A binder for this site had to cover hydrophobic side chains spread over several helices while accommodating the polar and charged groups between them. The target was a DUF4168 domain-containing protein from Flavobacteriaceae, possibly a single domain of it, and the starting binder was a 64-residue minibinder with two helices. All structures and outcomes here were computed, and none was measured in an assay.

Target sequence: MKKLLVLNLCFLSLIPLKSIAQSEIETKAISGAKLICNCTKTSLSKNSIDVVKLAEIYKSYNTNKKLLSKYNSDVQKINNKINLNYSTIESDIYACRSQFTQKYKSYLKNREFLSRIETIINNNPYTAGPKLIKTLAN

Starting binder: MKLFLSSKDLTLEEQVENNKEVVEYFVFLIYSLILKGLANPNKTKEELRKAFKEYRKKKKKKKK

Predicted starting complex, target first:
């Protein structure tokens, strides 16, 4: 009877352990995606890059190039901020990588973890820093 | 800045295109350095800027 209970506990332990491992990867992927997005978003904000205005300009430009005339001052301001700060933003992205690799060191070769992060960033507006940047580039 | 042109020499349209290219470069960095697990941390800024220009050339040829 006690040996039968130990066998049942082993099966129950295997099921929760597998579920815990899958939940851990999902939790870490969500956390990692948030770190990447917040870090890059903070860098843009710190360097006075108005991404909302930039998105508005790109949308107008792609619709009708003649609409750019009403954004002349905004385009010049954003272009100046980009030229002034691109090297700082570049360095900040390197620092974001260092934070990410330090915090998630044991997950860096886990394909499910990395694939899940990329999916979360591409599909989730709450982790939207890199996605916002990617959308603006289009 | 050799990666991107000075705004003094750019029309409004060219400034917008330059802004788009720089934003695309930041996205390229995020994917190359952070999201792709095989990205080598030893790559310098200059190496990645060069790699981005090659990426842009291939993208333009693929569209044509």
């Amino acid at each position: 009877m006690k040996k039968l209970l130990v066998l049942n506990l082993c099966f129950l332990s295997l099921i929760p352990l597998k579920s815990i491992a899958q939940s851990e990867i999902e939790t870490k992927a969500i956390s990692g995606a948030k770190l990447i997005c917040n870090c890059t978003k903070t860098s843009l904000s710190k360097n006075s890059i108005d991404v909302v205005k930039l998105a508005e300009i790109y949308k107008s430009y792609n619709t009708n190039k003649k609409l750019l005339s009403k954004y002349n001052s905004d385009v010049q301001k954003i272009n100046n901020k980009i030229n002034l700060n691109y090297s700082t933003i570049e360095s900040d992205i390197y620092a974001c990588r260092s934070q990410f690799t330090q915090k998630y060191k044991s997950y860096l070769k886990n394909r499910e973890f990395l694939s899940r992060i990329e999916t979360i960033i591409n599909n989730n507006p709450y982790t939207a820093g890199p996605k916002l940047i990617k959308t603006l580039a289009n | 800045m050799k990666l991107f042109l000075s705004s003094k020499d750019l029309t409004l349209e060219e400034q917008v295109e330059n802004n788009k290219e720089v934003v695309e470069y930041f996205v390229f960095l995020i994917y190359s350095l952070i999201l792709k697990g095989l990205a080598n941390p030893n790559k310098t800024k200059e190496e990645l800027r060069k790699a981005f220009k090659e990426y842009r050339k291939k993208k333009k040829k693929k569209k044509k």

## Design 1: p.Tyr25Ala

Tyr25, in the binder's first helix, lay against target Glu90 and hydrogen-bonded to it. With alanine there, the design ranked far worse than the start. No reliable binding arrangement emerged, but the loss of both ring packing and a donor for the carboxylate was a plausible cause.

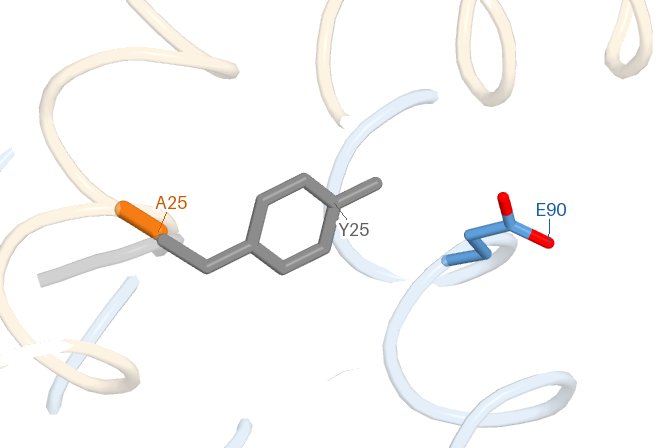
The site of p.Tyr25Ala beside target Glu90, with the old side chain gray, the new one orange and target residues blue. Throughout, dashed lines are the polar contacts of just the one model drawn; the description keeps to bonds found in a majority of the models.

## Design 2: p.Val27Leu

Binder Val27, also in the first helix, rested on target Ile133 and Lys134. Leucine left the ranking essentially unchanged, so the start was retained. The new side chain only grazed target Thr40 and Leu132, suggesting that its extra carbon found little useful packing.

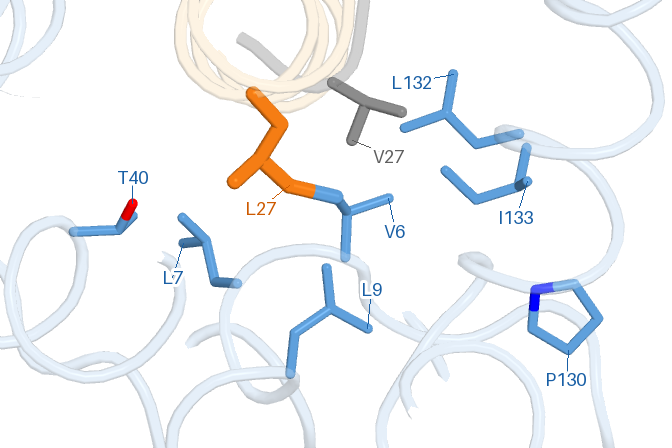
The mutation p.Val27Leu with target residues including Thr40, Leu132 and Ile133.

## Design 3: p.Glu17Gly

This mutation removed a first-helix side chain that packed against and hydrogen-bonded to target Tyr61. It was computed to be highly unfavorable relative to the start. The binder could not be placed with confidence; beyond removing a contact, flexible glycine may have destabilized the helix.

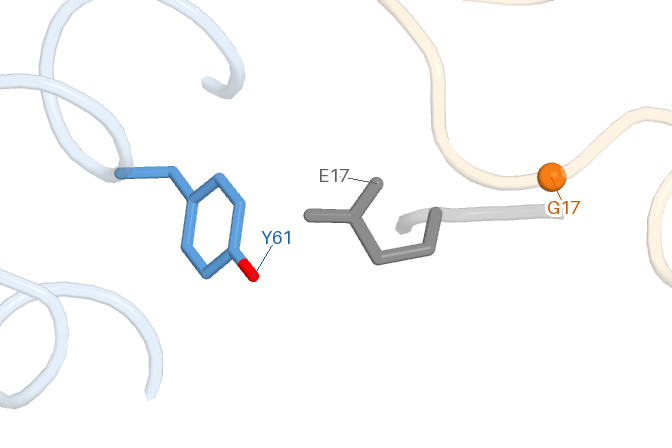
The p.Glu17Gly variant overlaid on the earlier pose, beside target Tyr61.

## Design 4: p.Val27Met/p.Ile30Asn/p.Ile34Leu/p.Thr44Met

Binder Val27 touched target Ile133 and Lys134, and binder Ile30 touched target Ile93 and Pro130. In the binder's connecting loop, Ile34 met target Ile36, Arg97 and Phe100, while Thr44 made a backbone hydrogen bond to target Tyr94. The combination ranked worse than the start.

In a shifted pose, Met27 reached target Ile36, Thr40 and Leu132, Asn30 met target Ile36, and Met44 lay on target Tyr94. Leu34 merely brushed target Arg97. Poorer loop packing may have contributed, although no mutation was isolated.

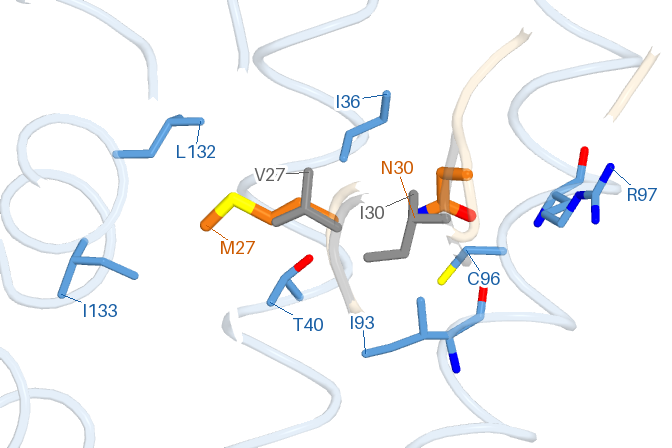
The mutations p.Val27Met/p.Ile30Asn near target Ile36, Thr40, Ile93 and Leu132, with the old binder overlaid on the new pose.

## Design 5: p.Val16Ser

From the binder's first helix, Val16 nestled among target Tyr58, Tyr61, Leu68 and Val75. Serine made the design less likely to bind than the start, by the model. No dependable pose was found, but a small hydroxyl-bearing side chain probably suited this hydrophobic cluster poorly.

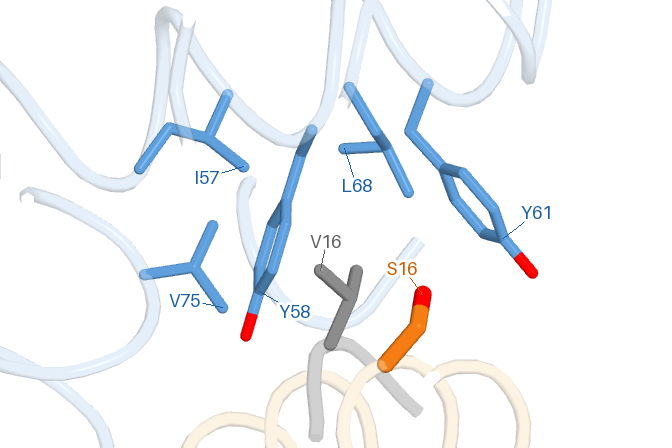
The p.Val16Ser variant overlaid on the earlier pose, among target Tyr58, Tyr61, Leu68 and Val75.

## Design 6: p.Val16Leu

The same valine, in its cluster of target tyrosines and aliphatic residues, became leucine. The design ranked about level with the start and was not kept. Leu16 preserved those contacts and added target Ile57, while binder Glu17 lost touch with target Tyr61. The cluster apparently tolerated a larger hydrophobe, and the Glu17 contact seemed dispensable here.

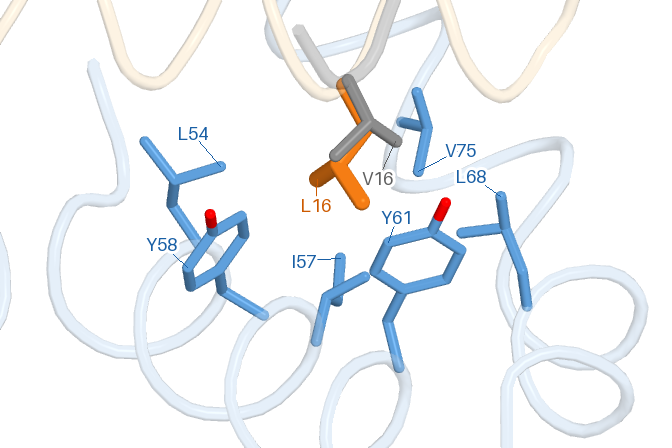
The mutation p.Val16Leu among target Ile57, Tyr58, Tyr61, Leu68 and Val75.

## Design 7: p.Val27Gln

Glutamine replaced the binder valine that lay against target Ile133 and Lys134. This ranked better than the start and became the best design so far. Gln27 packed against target Leu132, and binder Leu3, Val22 and Tyr25 gained contact with target Tyr86. Since leucine had made no difference, an unbranched chain with a polar tip may have let the helix settle more comfortably.

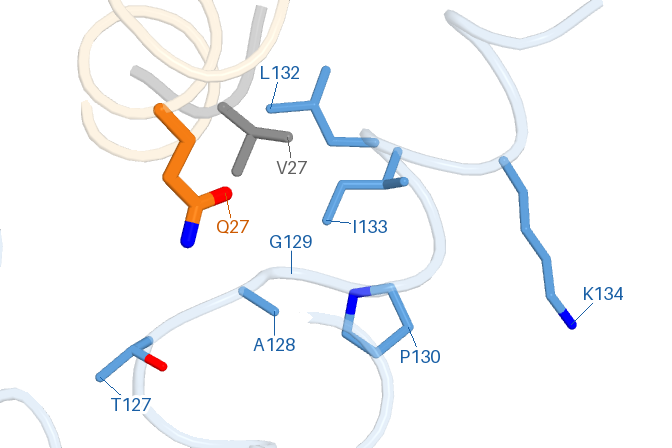
The mutation p.Val27Gln near target Pro130, Leu132, Ile133 and Lys134.

## Design 8: p.Leu35Ile

Leu35, in the binder's connecting loop, made only glancing contact with target Glu118. Isoleucine was computed to be unfavorable compared with design 7. It packed against Glu118, but the binder moved, and its Val22 and Tyr25 left target Tyr86. Branching nearer the backbone may have altered the loop's shape.

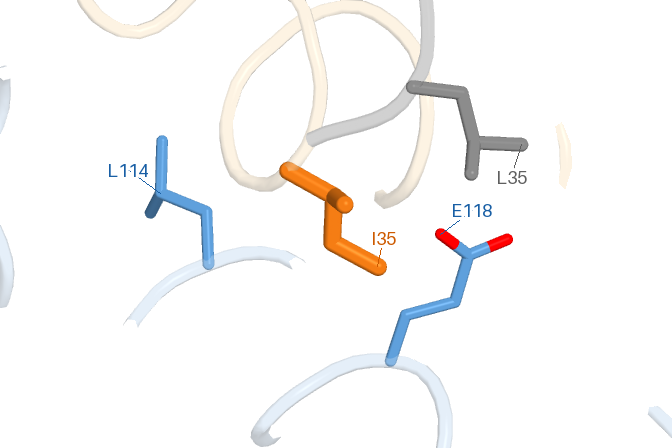
The mutation p.Leu35Ile near target Leu114 and Glu118, with the old binder overlaid on the new pose.

## Design 9: p.Ser7Leu/p.Gln15Ile/p.Phe28Leu/p.Leu38Ile

In the binder's loops, Ser7 skimmed target Asn79 and Asn80, and Leu38 had no consistent partner. In its first helix, Gln15 rested on target Asn79, and Phe28 lacked a steady contact. Together the mutations ranked far worse than design 7.

The pose changed, with Ile15 against target Val75 and Asn79, and Leu28 against target Ile133 and Leu136. Leu7 and Ile38 gained nothing, while binder Asn19 and Val22 lost target Ile82. Hydrophobes may have suited the target's asparagines poorly, but the mutations' effects could not be separated.

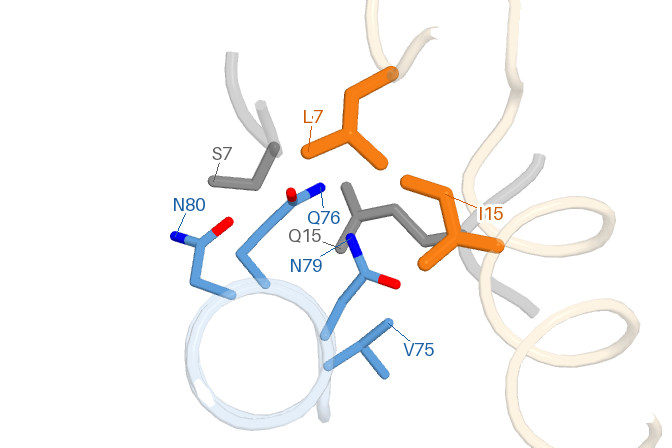
The mutations p.Ser7Leu/p.Gln15Ile near target Val75, Asn79 and Asn80, with the old binder overlaid on the new pose.

## Design 10: p.Phe4Leu/p.Ile30Ala/p.Lys45Leu/p.Lys60Glu

Phe4, in the binder's opening loop, touched target Tyr86, and binder Ile30 met target Ile36, Ile93 and Arg97. In the binder's second helix, Lys45 lay along target Glu90 and Tyr94 and hydrogen-bonded to target Ser91; Lys60 had no regular partner. By the model, this combination was more likely to bind than design 7, and it became the best design so far.

Ala30 sat against target Cys39, Leu45 kept the packing on target Glu90 and Tyr94, and neither Leu4 nor Glu60 made lasting contact. Binder Asn19 gained hydrogen bonds to target Tyr58 and Asn79. Small, helix-favoring alanine may have eased the fit, though the gain belonged to the whole set.

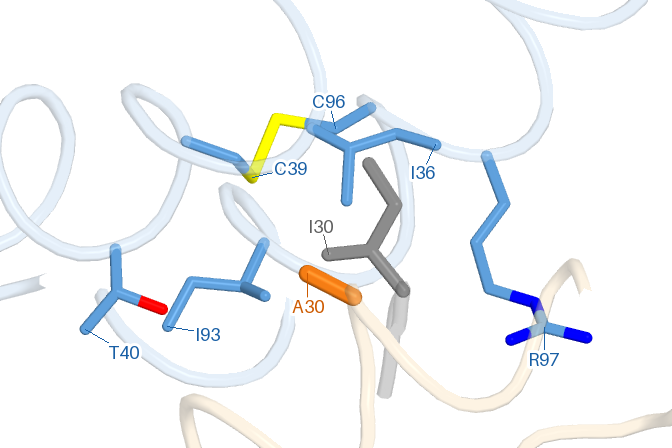
The mutation p.Ile30Ala among target Ile36, Cys39, Ile93 and Arg97.

## Design 11: p.Leu3Ile/p.Tyr31Phe/p.Leu33Tyr/p.Tyr55Phe

Near the end of the binder's first helix, Tyr31 contacted target Ile36, Cys37, Ile121 and Leu132, and Leu33 contacted target Arg97 and Phe100. Binder Leu3 grazed target Asn83, while second-helix Tyr55 had no stable contact. The set was computed to be unfavorable against design 10.

Phe31 now met target Glu118 and Ile121, and Tyr33 met target Ile93 and Tyr94; Ile3 and Phe55 behaved like their predecessors. Displacement of the helix end from its hydrophobic partners was one possible explanation.

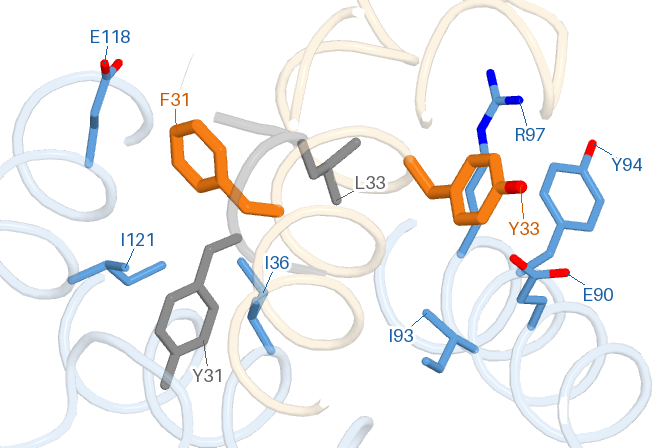
The mutations p.Tyr31Phe/p.Leu33Tyr near target Ile93, Tyr94, Arg97, Glu118 and Ile121.

## Design 12: p.Asn19Val/p.Lys20Tyr/p.Phe26Ile/p.Lys36Arg

Along the binder's first helix, Asn19 hydrogen-bonded to target Tyr58 and Asn79, Lys20 did so to target Asn62, and Phe26 lay among target Leu44, Ile82, Tyr86, Ile89, Glu90 and Ile93. The backbone of binder loop residue Lys36 bonded to target Glu118. The result ranked worse than design 10.

Ile26 retained only target Ile89 and Ile93, Val19 simply touched target Asn79, and Arg36 disengaged. Tyr20 hydrogen-bonded to the target backbone at Leu54 and Tyr58, which apparently did not offset the combined losses.

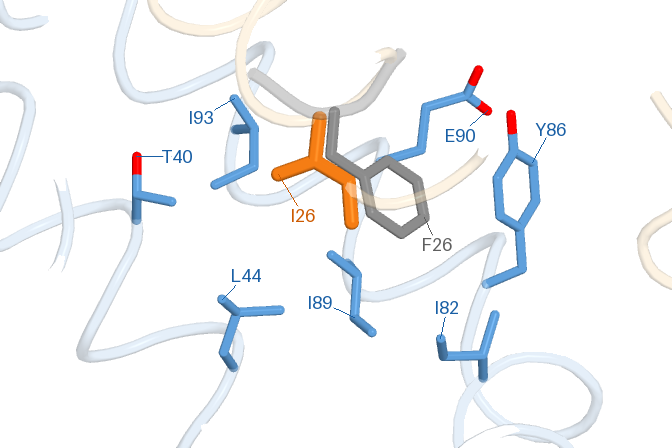
The mutation p.Phe26Ile among target Leu44, Ile82, Tyr86, Ile89 and Ile93.

## Design 13: p.Tyr31Val

Valine replaced the binder tyrosine that spanned target Ile36, Cys37, Ile121 and Leu132. The model judged this less likely to bind than design 10. Val31 kept only the isoleucines, and binder Leu29 and Ser32 lost hydrogen bonds to target Arg97. Valine was probably too short to cover the patch.

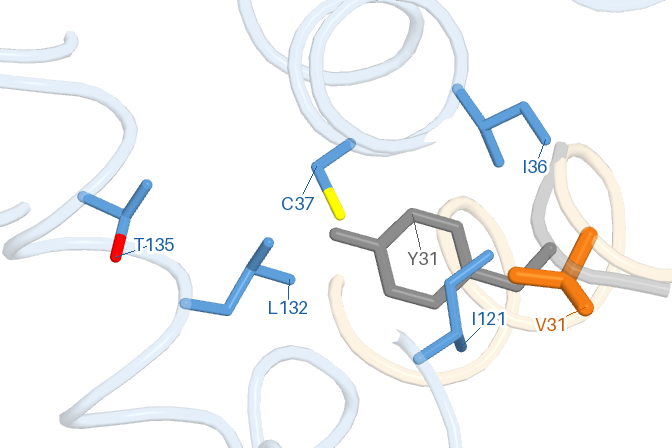
The mutation p.Tyr31Val near target Ile36, Cys37, Ile121 and Leu132.

## Design 14: p.Val23Met

Midway along the binder's first helix, Val23 hardly reached target Leu54 and Tyr58. Methionine was computed to be roughly neutral, leaving design 10 the best design so far. Met23 packed against both, as well as target Leu44 and Ile82. The contacts did not explain why this brought no gain.

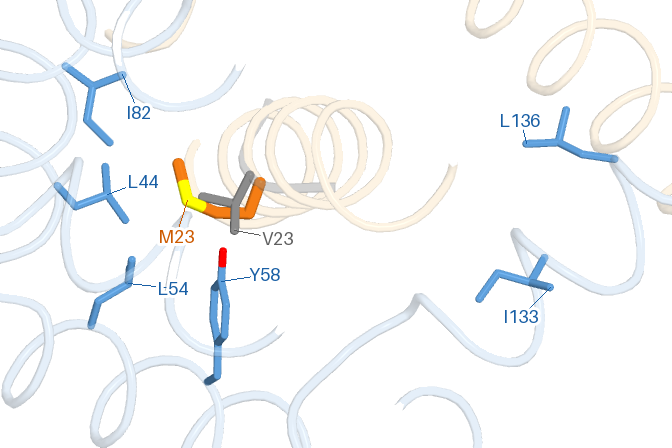
The mutation p.Val23Met among target Leu44, Leu54, Tyr58 and Ile82.

## Design 15: p.Lys43Phe

Lys43, in the binder's connecting loop, hydrogen-bonded through its backbone to target Tyr94. With phenylalanine, the design ranked far worse than design 10. Phe43 only brushed Tyr94, and binder Met1 and Val22 lost target Tyr86. Because the missing bond involved the backbone, the ring may have changed the loop's conformation.

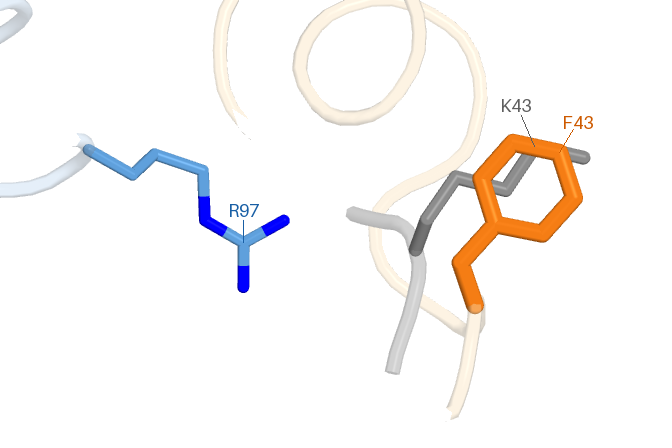
The mutation p.Lys43Phe with target Arg97.

## Design 16: p.Leu5Lys/p.Leu33Tyr/p.Lys43Gly/p.Arg49Val

Binder Leu5 skimmed target Asn83, binder Leu33 lay on target Arg97 and Phe100, and binder Lys43 bonded to target Tyr94. From the binder's second helix, Arg49 formed a salt bridge with target Glu90. These mutations were computed to be highly unfavorable relative to design 10.

The binder shifted, with Tyr33 on target Ile93 and Tyr94 and its backbone bonded to target Arg97. Lys5 grazed target Asn79, and Gly43 and Val49 had no steady partners. Losing both polar anchors probably contributed, though individual effects remained unresolved.

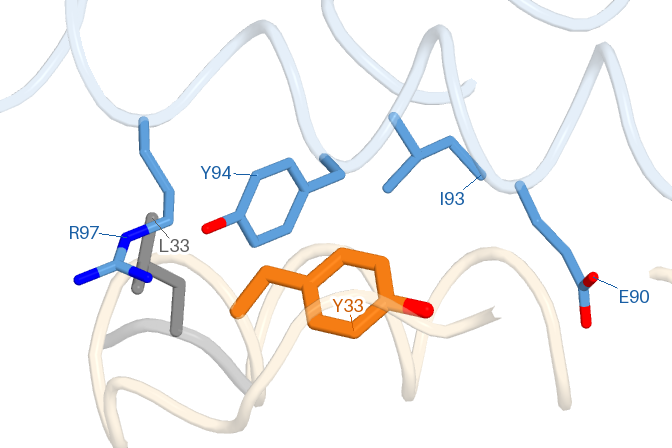
The mutation p.Leu33Tyr near target Glu90, Ile93, Tyr94 and Arg97, with the old binder overlaid on the new pose.

## What the predictions favored

Design 10 was the best overall, carrying p.Phe4Leu/p.Val27Gln/p.Ile30Ala/p.Lys45Leu/p.Lys60Glu. It ranked far better than the start, and its interface was confidently predicted.

Final binder: MKLLLSSKDLTLEEQVENNKEVVEYFQFLAYSLILKGLANPNKTLEELRKAFKEYRKKKEKKKK

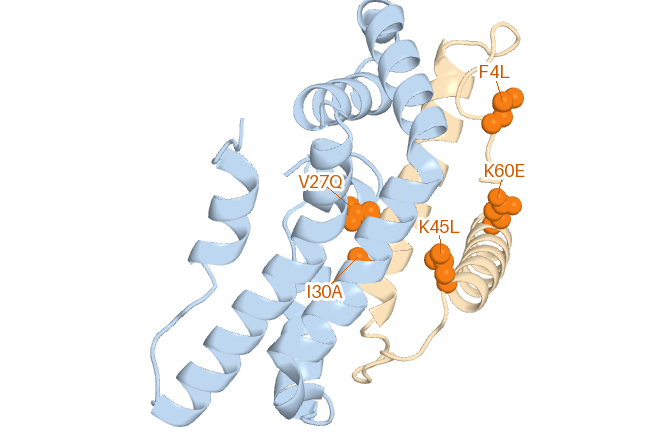
The whole final complex, with the target pale blue, the binder pale orange and side chains that differ from the start as orange spheres.

The predictions favored a helix with well-fitted hydrophobic anchors: valine or leucine at binder position 16 against target Tyr58 and Tyr61, and tyrosine at binder position 31 over target Ile36 and Ile121. Binder Phe26 near target Ile89 and Ile93, and binder Leu33 and Ile34 on target Phe100, also carried the interface, although they were changed only in combinations.

Polar residues were favored alongside these anchors. Binder Tyr25 hydrogen-bonded to target Glu90, and binder Gln27, the only improvement isolated, bonded to target Thr40 in the final complex. Binder Glu17 and Lys43 were also worth preserving. Support for binder Asn19, the small Ala30, Leu45 and the Arg49 salt bridge came only from contacts and grouped mutations.

On the binder, the predictions argued against serine at 16, glycine at 17, small replacements for the tyrosines at 25 and 31, isoleucine at 35 and phenylalanine at 43. Extra hydrophobic bulk alone at 16, 23 or 27 was tolerated but brought no predicted benefit.